The target is a type III secretion protein from Alphaproteobacteria, or possibly one domain of it.

Target sequence: MSRADTESAELLHSLGYIYMRSGQKGRGLVFLLIANRINPRDPGILRTLAAALIENGAGERALGALEQLMEIDADPSAHLLRARAFWILNDKQKAYRCFRDYLELRGAQ

The site combines the target's C-terminal helix and tail, rich in both positive and negative side chains, with a neighbouring helix end and loop. The binder is an antibody Fv, numbered sequentially along each chain rather than by an antibody convention.

Starting design: VH: QVQLVQSGAEVKKPGASVKVSCKASGYPFKSLVIHWVRQAPGQGLEWMGRIVAGNGKTKYAPRLQDRVTMTRDTSTSTVYMELSSLRSEDTAVYYCARMTHSDGDYWGQGTTVTVSS VL: DVVMTQSPLSLPVTLGQPASISCKSSQSLLFKDGISDLNWFQQRPGQSPRRLIYEASNRDSGVPDRFSGSGSGTDFTLKISRVEAEDVGVYYCMQRGLSPSTFGQGTRLEIK

Co-folded model of the target and the binder:
């Protein structure tokens, strides 16, 4: 991946994040999808993309992004996002399991 | 998928320390919570404690907390359990295990520690 | 500490017959999500333990469907609908919802 591609993905990631924070969920998601296409293995992009997919109601696609994220990044926040994805998919039992995994990885349990 | 491979058998004298290793593979190491469980000859299972590989946080069984130390080395994907001030009743097989709230628990092969004079 | 009490401690069974193991906790394991973090393990002679059941009633992958778990709160049961020769070993219940995690004493299953 070229330096220009990396810089483009970082810009699109930042714009996607800003649009999500401003409540423009659809536009934010579009930027994050493009950023992910350019740099598909960036854990920051994957995390922001998963959150954006959840806020746009795309729980199954969020789980896909989170599977990729958990292969490369140990941050417990991935499990909290998985819990949110299962919750919007109405799979409460899996949501509670993911939340307990999150608490355990935080050292709280 | 997850594999836990433990260090070999140890023979120790009373008062010494032992450090057992547990090398993990097949899953992102920092996402593991590793439990240690021991079993004295002819006896049941005793939970010793656990370590969160990603941040090093530990919880120990109160009965052992003044003698046990669990650590990890993220560069080698290895957790360690050290038991100090060994007594004959510490003779046991020591297991590391990954236990989850879902499908997929995994156990190491066990490490025999013998404490004798 | 939560005490886990198994009964019976010794269970001779005829091949093909059902077996049932009780596990009782000294404190309720029922949490706000309605789930009890009660686990059942099998240890065959000379082997590491293997989990059969998690969260009281969920079978781990690869565990035969003749194994089932039930119960909540303080009373839990592991059932084997038809005992096979490979089921010989020691069975442990274990709770990990309350610190420290604790095991039952074990139930030795033997073919008579």
């Amino acid at each position: 991946m070229s330096r220009a591609d990396t810089e483009s993905a970082e810009l699109l990631h930042s714009l996607g994040y800003i649009y999500m924070r401003s409540g423009q969920k659809g536009r934010g998601l579009v930027f994050l999808l493009i950023a992910n296409r350019i740099n598909p293995r960036d854990p920051g992009i994957l995390r922001t993309l998963a959150a954006a997919l959840i806020e746009n109601g795309a729980g199954e696609r969020a789980l896909g992004a989170l599977e990729q994220l958990m292969e490369i990044d140990a941050d417990p926040s991935a499990h909290l996002l998985r819990a949110r994805a299962f919750w919007i998919l109405n799979d409460k039992q899996k949501a509670y399991r993911c939340f307990r995994d999150y608490l355990e990885l935080r050292g709280a349990q | 998928q997850v594999q836990l491979v433990q260090s070999g058998a140890e023979v120790k004298k009373p008062g010494a320390s032992v450090k057992v290793s547990c090398k993990a593979s097949g899953y992102p190491f920092k996402s593991l919570v590793i439990h240690w469980v021991r079993q004295a000859p002819g006896q049941g299972l005793e939970w010793m404690g656990r370590i969160v590989a990603g941040n090093g946080k530990t919880k120990y069984a109160p009965r052992l907390q003044d003698r046990v130390t669990m650590t990890r080395d993220t560069s080698t994907s290895t957790v360690y359990m050290e038991l100090s001030s060994l007594r004959s009743e510490d003779t046991a097989v020591y297991y590391c295990a990954r236990m989850t709230h879902s499908d997929g628990d995994y156990w190491g092969q066990g490490t025999t520690v013998t404490v004798s004079s | 500490d939560v005490v886990m009490t198994q009964s019976p401690l010794s269970l001779p069974v005829t091949l093909g017959q059902p077996a049932s193991i009780s596990c009782k906790s000294s404190q309720s394991l029922l949490f706000k999500d309605g789930i009890s973090d009660l686990n059942w393990f099998q240890q065959r002679p000379g082997q590491s333990p293997r989990r059969l059941i998690y969260e009281a009633s969920n079978r781990d992958s690869g565990v035969p469907d003749r194994f089932s778990g039930s119960g909540s709160g303080t009373d839990f049961t592991l059932k084997i609908s038809r005992v096979e020769a490979e089921d010989v070993g020691v069975y442990y219940c274990m709770q990990r919802g309350l610190s420290p995690s604790t095991f039952g004493q074990g139930t030795r299953l033997e073919i008579k």

Every structure and binding outcome here comes from computation, not experiment. Each trial makes one replacement in the template, the best design so far.

## Trial 1: light Lys32Glu

Light Lys32, in CDR-L1, has no steady contact with the target. Reversing its charge is predicted to be tolerated. Glutamate finds no partner either, which probably explains the indifference. Only advantageous replacements are carried forward, so the template stays the same.

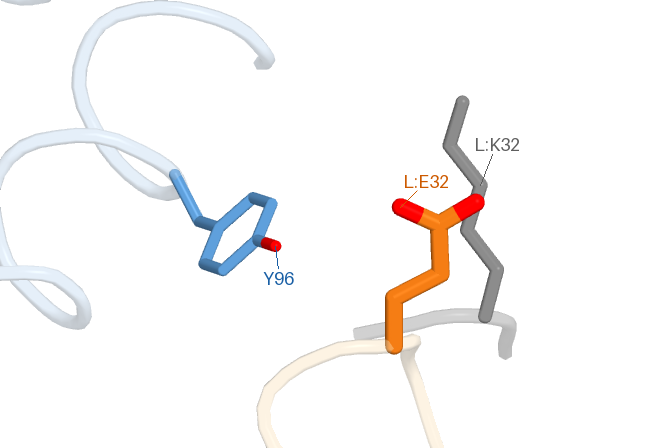
Light Lys32Glu, with the old side chain in gray, the new one in orange and target Tyr96 in blue. Each close-up shows one of several predicted models, with close polar atoms joined by dashes; the text goes by what most predictions agree on, which may be fewer bonds.

## Trial 2: heavy Lys57Gln

Heavy Lys57, in CDR-H2, hydrogen-bonds to the backbone of target Arg106 and rests against Gly107. Glutamine leaves predicted binding about the same. It keeps the Gly107 contact but loses the hydrogen bond, while heavy Pro28 parts from target Glu71. Neither that bond nor the positive charge seems essential.

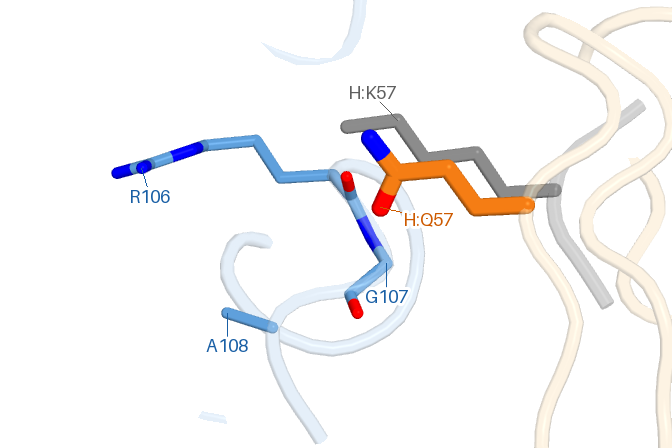
Heavy Lys57Gln beside target Arg106, Gly107 and Ala108.

## Trial 3: light Arg96Tyr

Light Arg96, in CDR-L3, forms a salt bridge with target Glu104. Tyrosine is predicted to be tolerated. It gives up that bridge and only grazes target Arg100, whose salt bridges switch from light Asp33 and Glu55 to light Asp37. This rearrangement may cushion the loss.

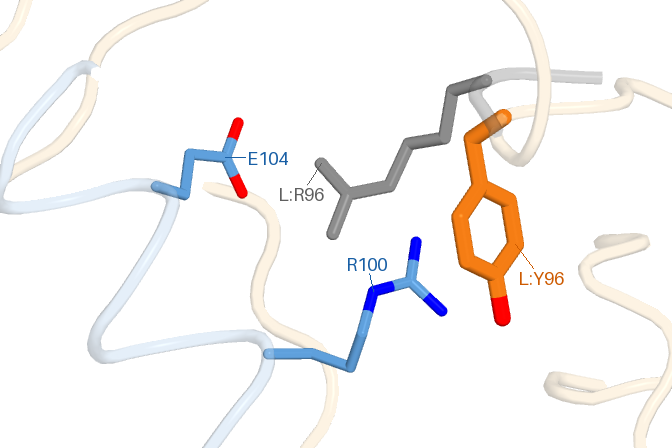
Light Arg96Tyr with target Arg100 and Glu104.

## Trial 4: heavy Lys57Glu

Heavy Lys57, which meets target Arg106 and Gly107, now becomes acidic. The replacement is predicted to diminish binding, and no reliable bound arrangement emerges. Since neutral glutamine is tolerated, the likely problem is placing negative charge near the backbone carbonyls at the helix end.

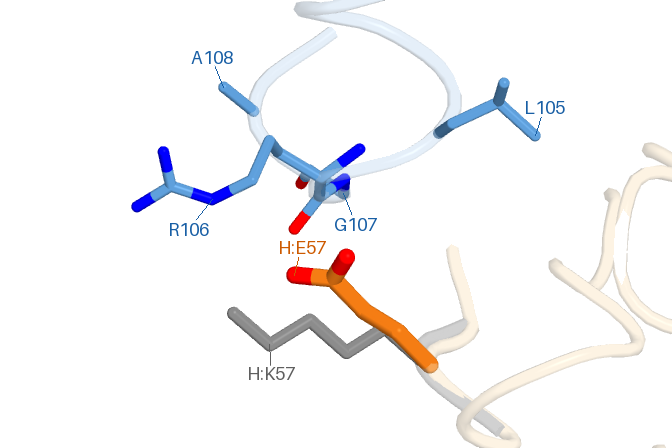
Heavy Lys57Glu laid onto the template's pose, with target Leu105 through Ala108.

## Trial 5: heavy Lys30Thr

In CDR-H1, heavy Lys30 lies against target Ala74. Predicted binding hardly changes with threonine. The shorter side chain just brushes Ala74, suggesting that the original contact contributes little.

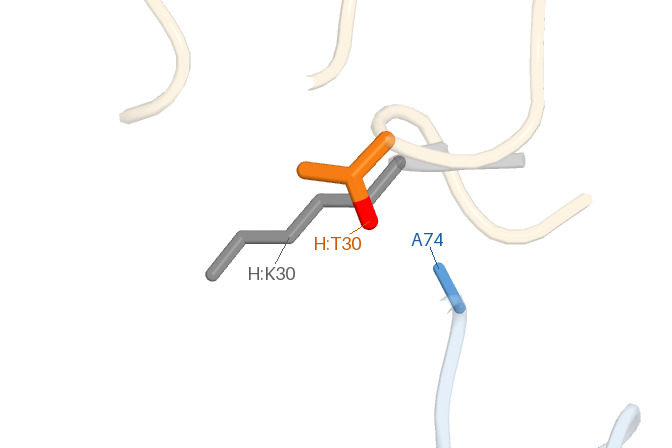
Heavy Lys30Thr near target Ala74.

## Trial 6: heavy Leu32Ile

Heavy Leu32, also in CDR-H1, makes glancing contact with target Leu105. Its isomer is predicted to be tolerated. Isoleucine stays equally marginal, and a new hydrogen bond from heavy His35 to target Glu104 brings no evident benefit.

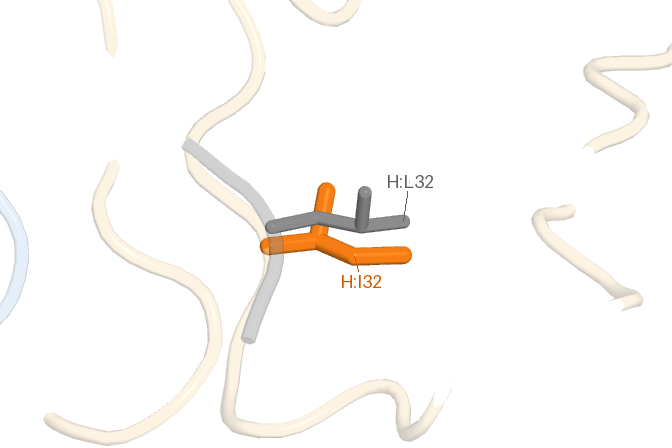
Heavy Leu32Ile, with no target residue close enough to be drawn.

## Trial 7: heavy Val33Glu

Heavy Val33 of CDR-H1 sits against target Glu104 and Leu105. Glutamate here is predicted to be damaging. The complex cannot be modelled with confidence, plausibly because a carboxylate suits neither an acidic neighbour nor a hydrophobic one.

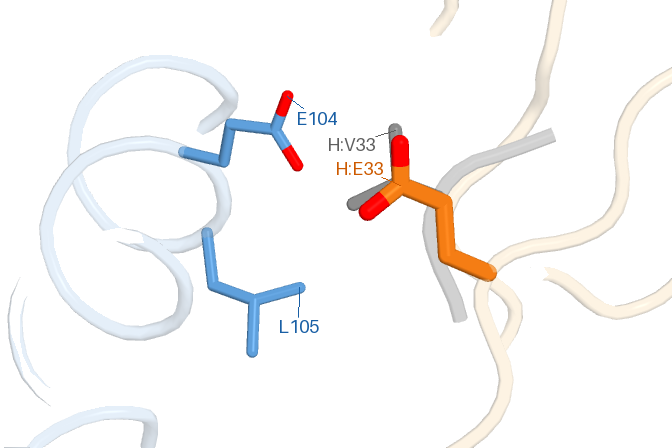
Heavy Val33Glu with target Glu104 and Leu105.

## Trial 8: heavy Ser102Pro

Heavy Ser102, in CDR-H3, only skims target Arg97. Proline is predicted to diminish binding, and the binder's placement becomes uncertain. So faint a contact hardly explains this; proline may instead distort the loop by restricting its backbone and removing an amide hydrogen.

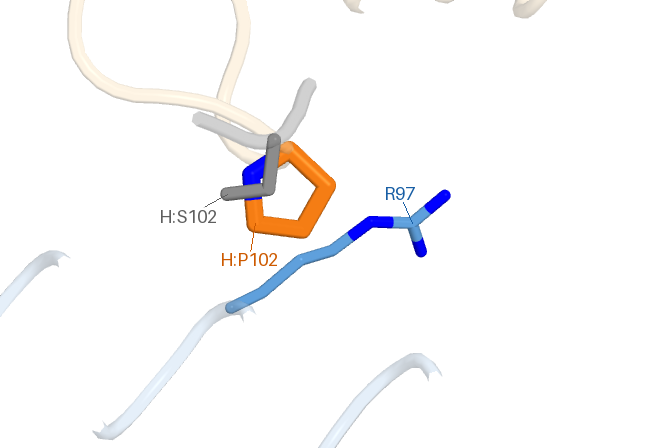
Heavy Ser102Pro laid onto the template's pose, near target Arg97.

## Trial 9: heavy Val52Leu

Heavy Val52 of CDR-H2 makes hydrophobic contact with target Leu105. The larger leucine is predicted to be tolerated. It still meets Leu105, but the binder shifts. Heavy Ser31 gains packing and a backbone hydrogen bond with target Met70, and heavy Ser102 reaches target Cys98. Meanwhile, heavy Lys30 and Val33 lose their contacts, so gains and losses appear to cancel.

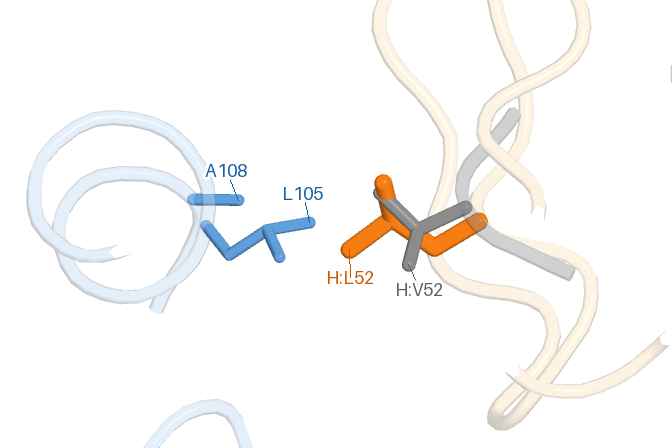
Heavy Val52Leu, with the old binder laid onto the new pose beside target Leu105 and Ala108.

## Trial 10: heavy Lys59Leu

Heavy Lys59, in CDR-H2, leans on the target's terminal Gln109. Leucine is predicted to be neutral for binding. It scarcely reaches Gln109, so this peripheral contact probably matters little.

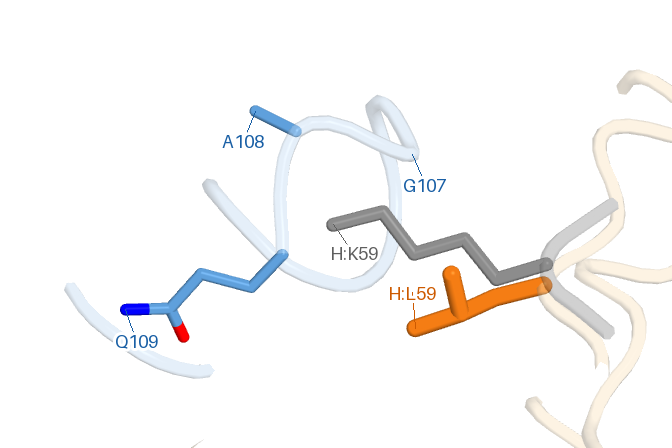
Heavy Lys59Leu with target Gly107, Ala108 and Gln109.

## Trial 11: light Ile35Gln

Light Ile35, in CDR-L1, rests against target Gln93. Glutamine is predicted to boost binding, and this variant becomes the template.

The new side chain lies against target Gln93 and Arg97, hydrogen-bonding to the Gln93 backbone and to Arg97. An amide can both donate and accept hydrogen bonds, which likely suits this polar patch better than a hydrocarbon does. The gain comes even though light Glu55 loses its salt bridge to Arg97 and heavy Lys30 leaves target Ala74.

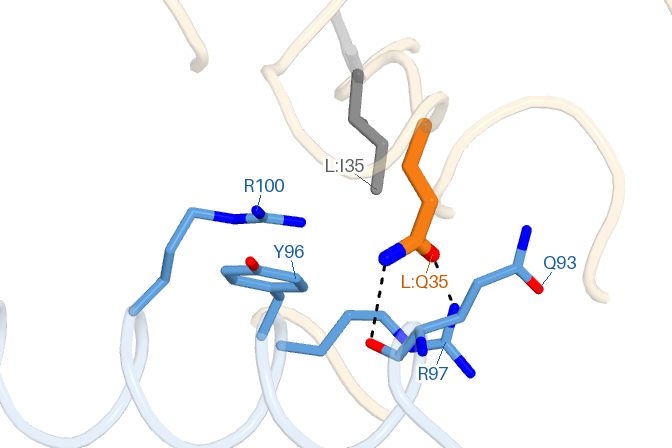
Light Ile35Gln among target Gln93, Tyr96, Arg97 and Arg100.

## Trial 12: heavy Asn55Asp

In the new template, heavy Asn55 of CDR-H2 hydrogen-bonds to the backbone of target Arg106. Aspartate is predicted to diminish binding sharply, leaving no dependable model of the complex. Although similar in shape, it lacks asparagine's hydrogen-bond donor and probably presents negative charge to a carbonyl oxygen.

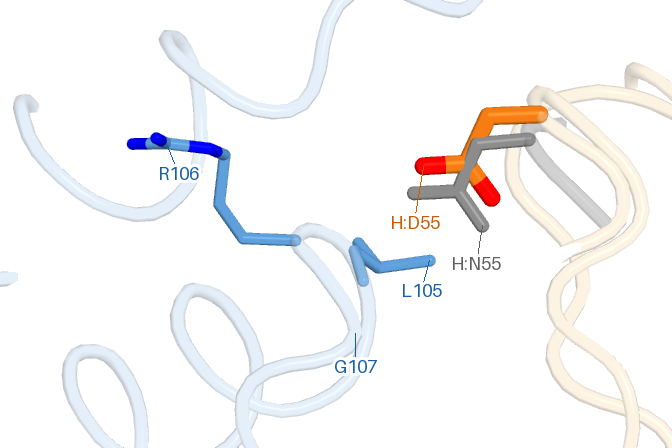
Heavy Asn55Asp beside target Leu105, Arg106 and Gly107.

## Trial 13: heavy Ser102Arg

Heavy Ser102 now hydrogen-bonds to target Asp101. Arginine is predicted to be tolerated. It forms a salt bridge with Asp101 and touches target Arg97, but the nearby positive charges of target Arg82 and Arg97 may offset the benefit. Elsewhere, several polar contacts form while heavy Val33 loses its packing. Room for so large a residue supports a backbone explanation for the proline result.

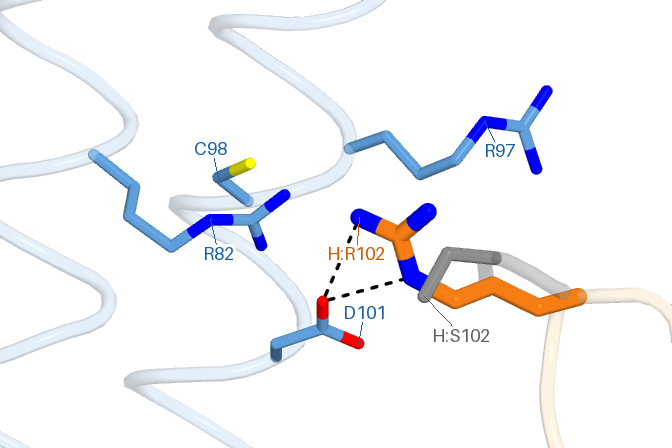
Heavy Ser102Arg with target Arg82, Arg97, Cys98 and Asp101.

## Trial 14: heavy His101Thr

Heavy His101, in CDR-H3, nestles among target Arg97, Arg100, Asp101 and Glu104, hydrogen-bonding to Glu104 and, through its own backbone, to Asp101. Threonine is predicted to be severely damaging. No trustworthy binding mode remains, probably because this small, branched residue cannot match the ring's packing or its reach to Glu104.

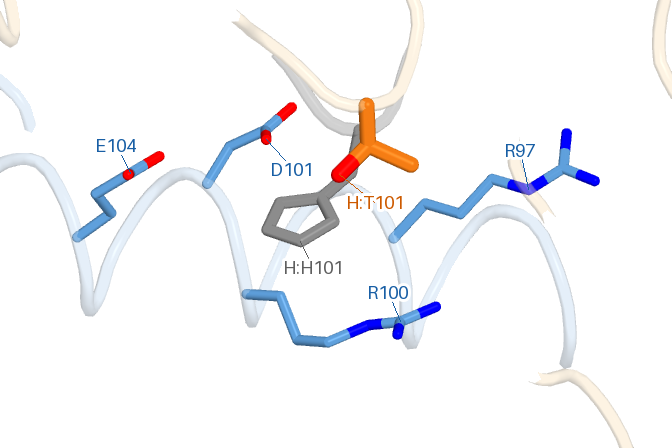
Heavy His101Thr among target Arg97, Arg100, Asp101 and Glu104.

## Trial 15: light Glu55Arg

Light Glu55, in CDR-L2, touches target Arg97 and forms a salt bridge with Arg100. With arginine, predicted binding falls steeply, and the binder cannot be placed reliably. The reversal likely turns attraction into repulsion from both target arginines.

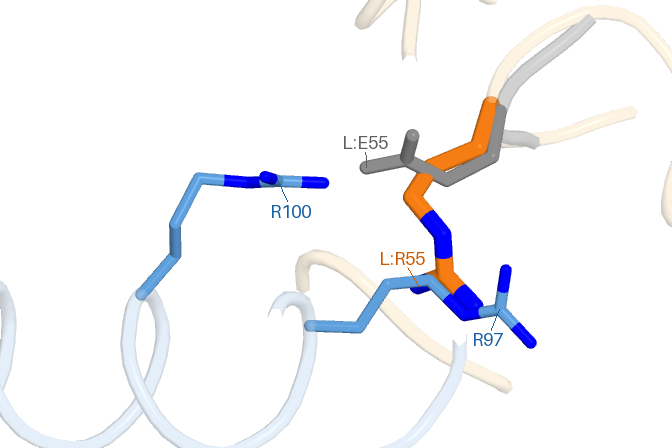
Light Glu55Arg laid onto the template's pose, with target Arg97 and Arg100.

## Trial 16: heavy Lys57Tyr

In this template, heavy Lys57 contacts only target Gly107. Tyrosine is predicted to be damaging, although it lies against both target Arg106 and Gly107. The contacts do not explain this. Perhaps a rigid ring suits the helix end less well than flexible lysine or glutamine.

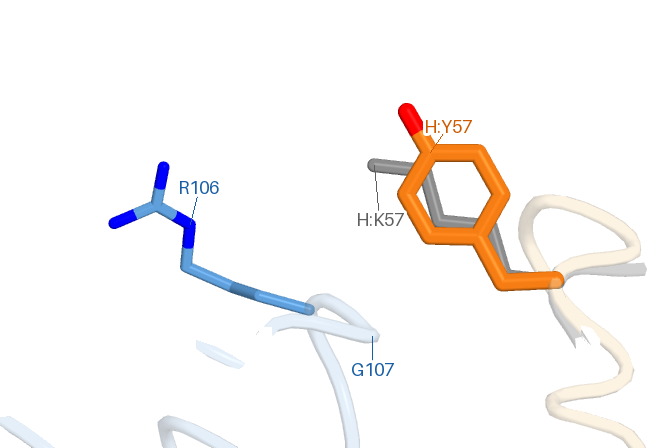
Heavy Lys57Tyr beside target Arg106 and Gly107.

## Trial 17: heavy Pro28Leu

Heavy Pro28, in CDR-H1, touches target Glu71 and Ala74. Leucine is predicted to boost binding greatly, and it joins light Gln35 in the template.

Leucine keeps both contacts and adds target Ile72 and Asp73. Its longer nonpolar side chain probably covers this helix-to-loop turn more fully, outweighing a lost hydrogen bond from heavy Ser31 to the Ala74 backbone. Removing proline may also let the binder's loop adjust.

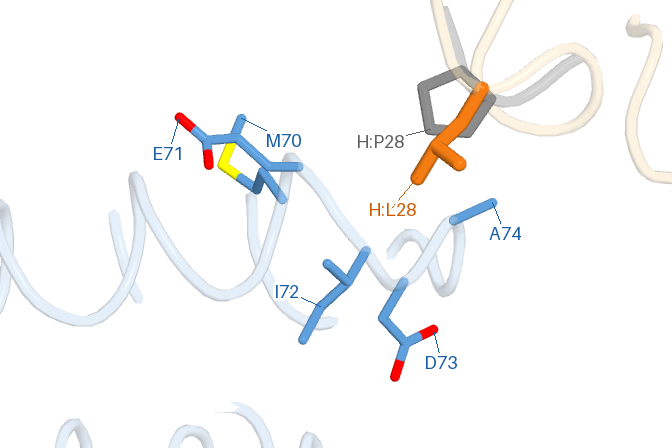
Heavy Pro28Leu with target Met70 through Ala74.

## Trial 18: light Phe31Tyr

Light Phe31, in CDR-L1, lies against target Arg100. Tyrosine is predicted to be advantageous and is carried forward. Its ring keeps that contact with no new hydrogen bond, while heavy His101 loses its packing against target Asp101. The contacts do not account for the gain, though a more polar ring may suit these charged surroundings.

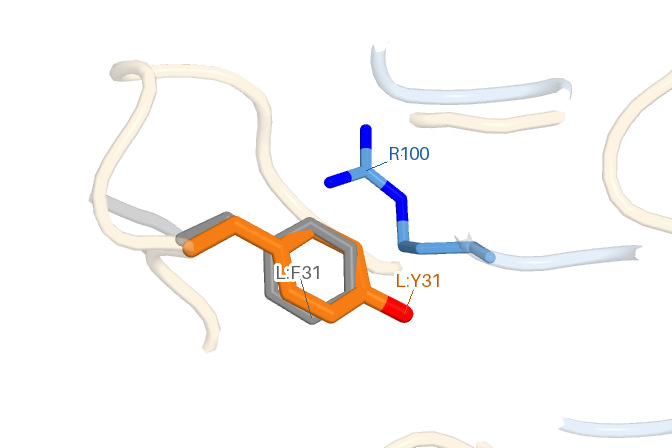
Light Phe31Tyr beside target Arg100.

## The resulting design

The best design is heavy Pro28Leu + light Phe31Tyr + light Ile35Gln. It is predicted to bind far better than the starting design, and its interface is modelled with confidence.

Final design: VH: QVQLVQSGAEVKKPGASVKVSCKASGYLFKSLVIHWVRQAPGQGLEWMGRIVAGNGKTKYAPRLQDRVTMTRDTSTSTVYMELSSLRSEDTAVYYCARMTHSDGDYWGQGTTVTVSS VL: DVVMTQSPLSLPVTLGQPASISCKSSQSLLYKDGQSDLNWFQQRPGQSPRRLIYEASNRDSGVPDRFSGSGSGTDFTLKISRVEAEDVGVYYCMQRGLSPSTFGQGTRLEIK

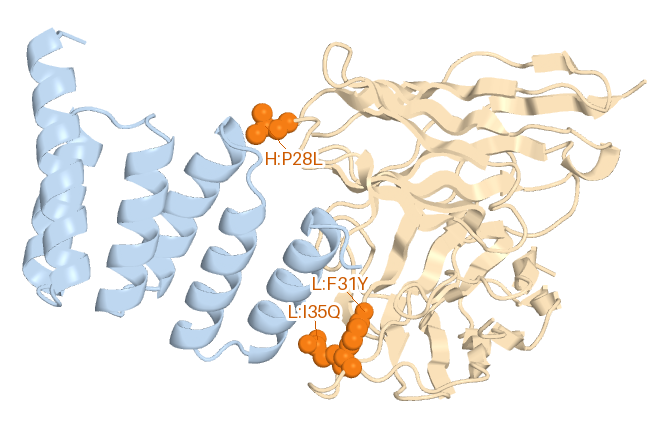
The whole final complex, with the target in pale blue, the binder in pale orange and side chains that differ from the start as orange spheres.

## What this target wants

Along the target's charged helix, the predictions favor histidine at heavy 101, reaching Asp101 and Glu104. Facing target Gln93, Arg97 and Arg100, they favor an acid at light 55, a hydrogen-bonding amide at light 35 and tyrosine over phenylalanine at light 31.

On the flanks, they favor nonpolar side chains: leucine at heavy 28 across target Glu71 to Ala74, and valine at heavy 33 and valine or leucine at heavy 52 against target Leu105. The backbone around target Arg106 is well served by asparagine at heavy 55 and lysine or glutamine at heavy 57. Heavy 30, 32 and 59 and light 32 and 96 appear more forgiving, though each is tested with only one replacement.

The predictions argue against acids at heavy 33, 55 and 57, arginine at light 55, tyrosine at heavy 57, threonine at heavy 101 and proline at heavy 102. Overall, they favor preserving the central histidine and the charge match around it, while extending packing and hydrogen bonding at the edges.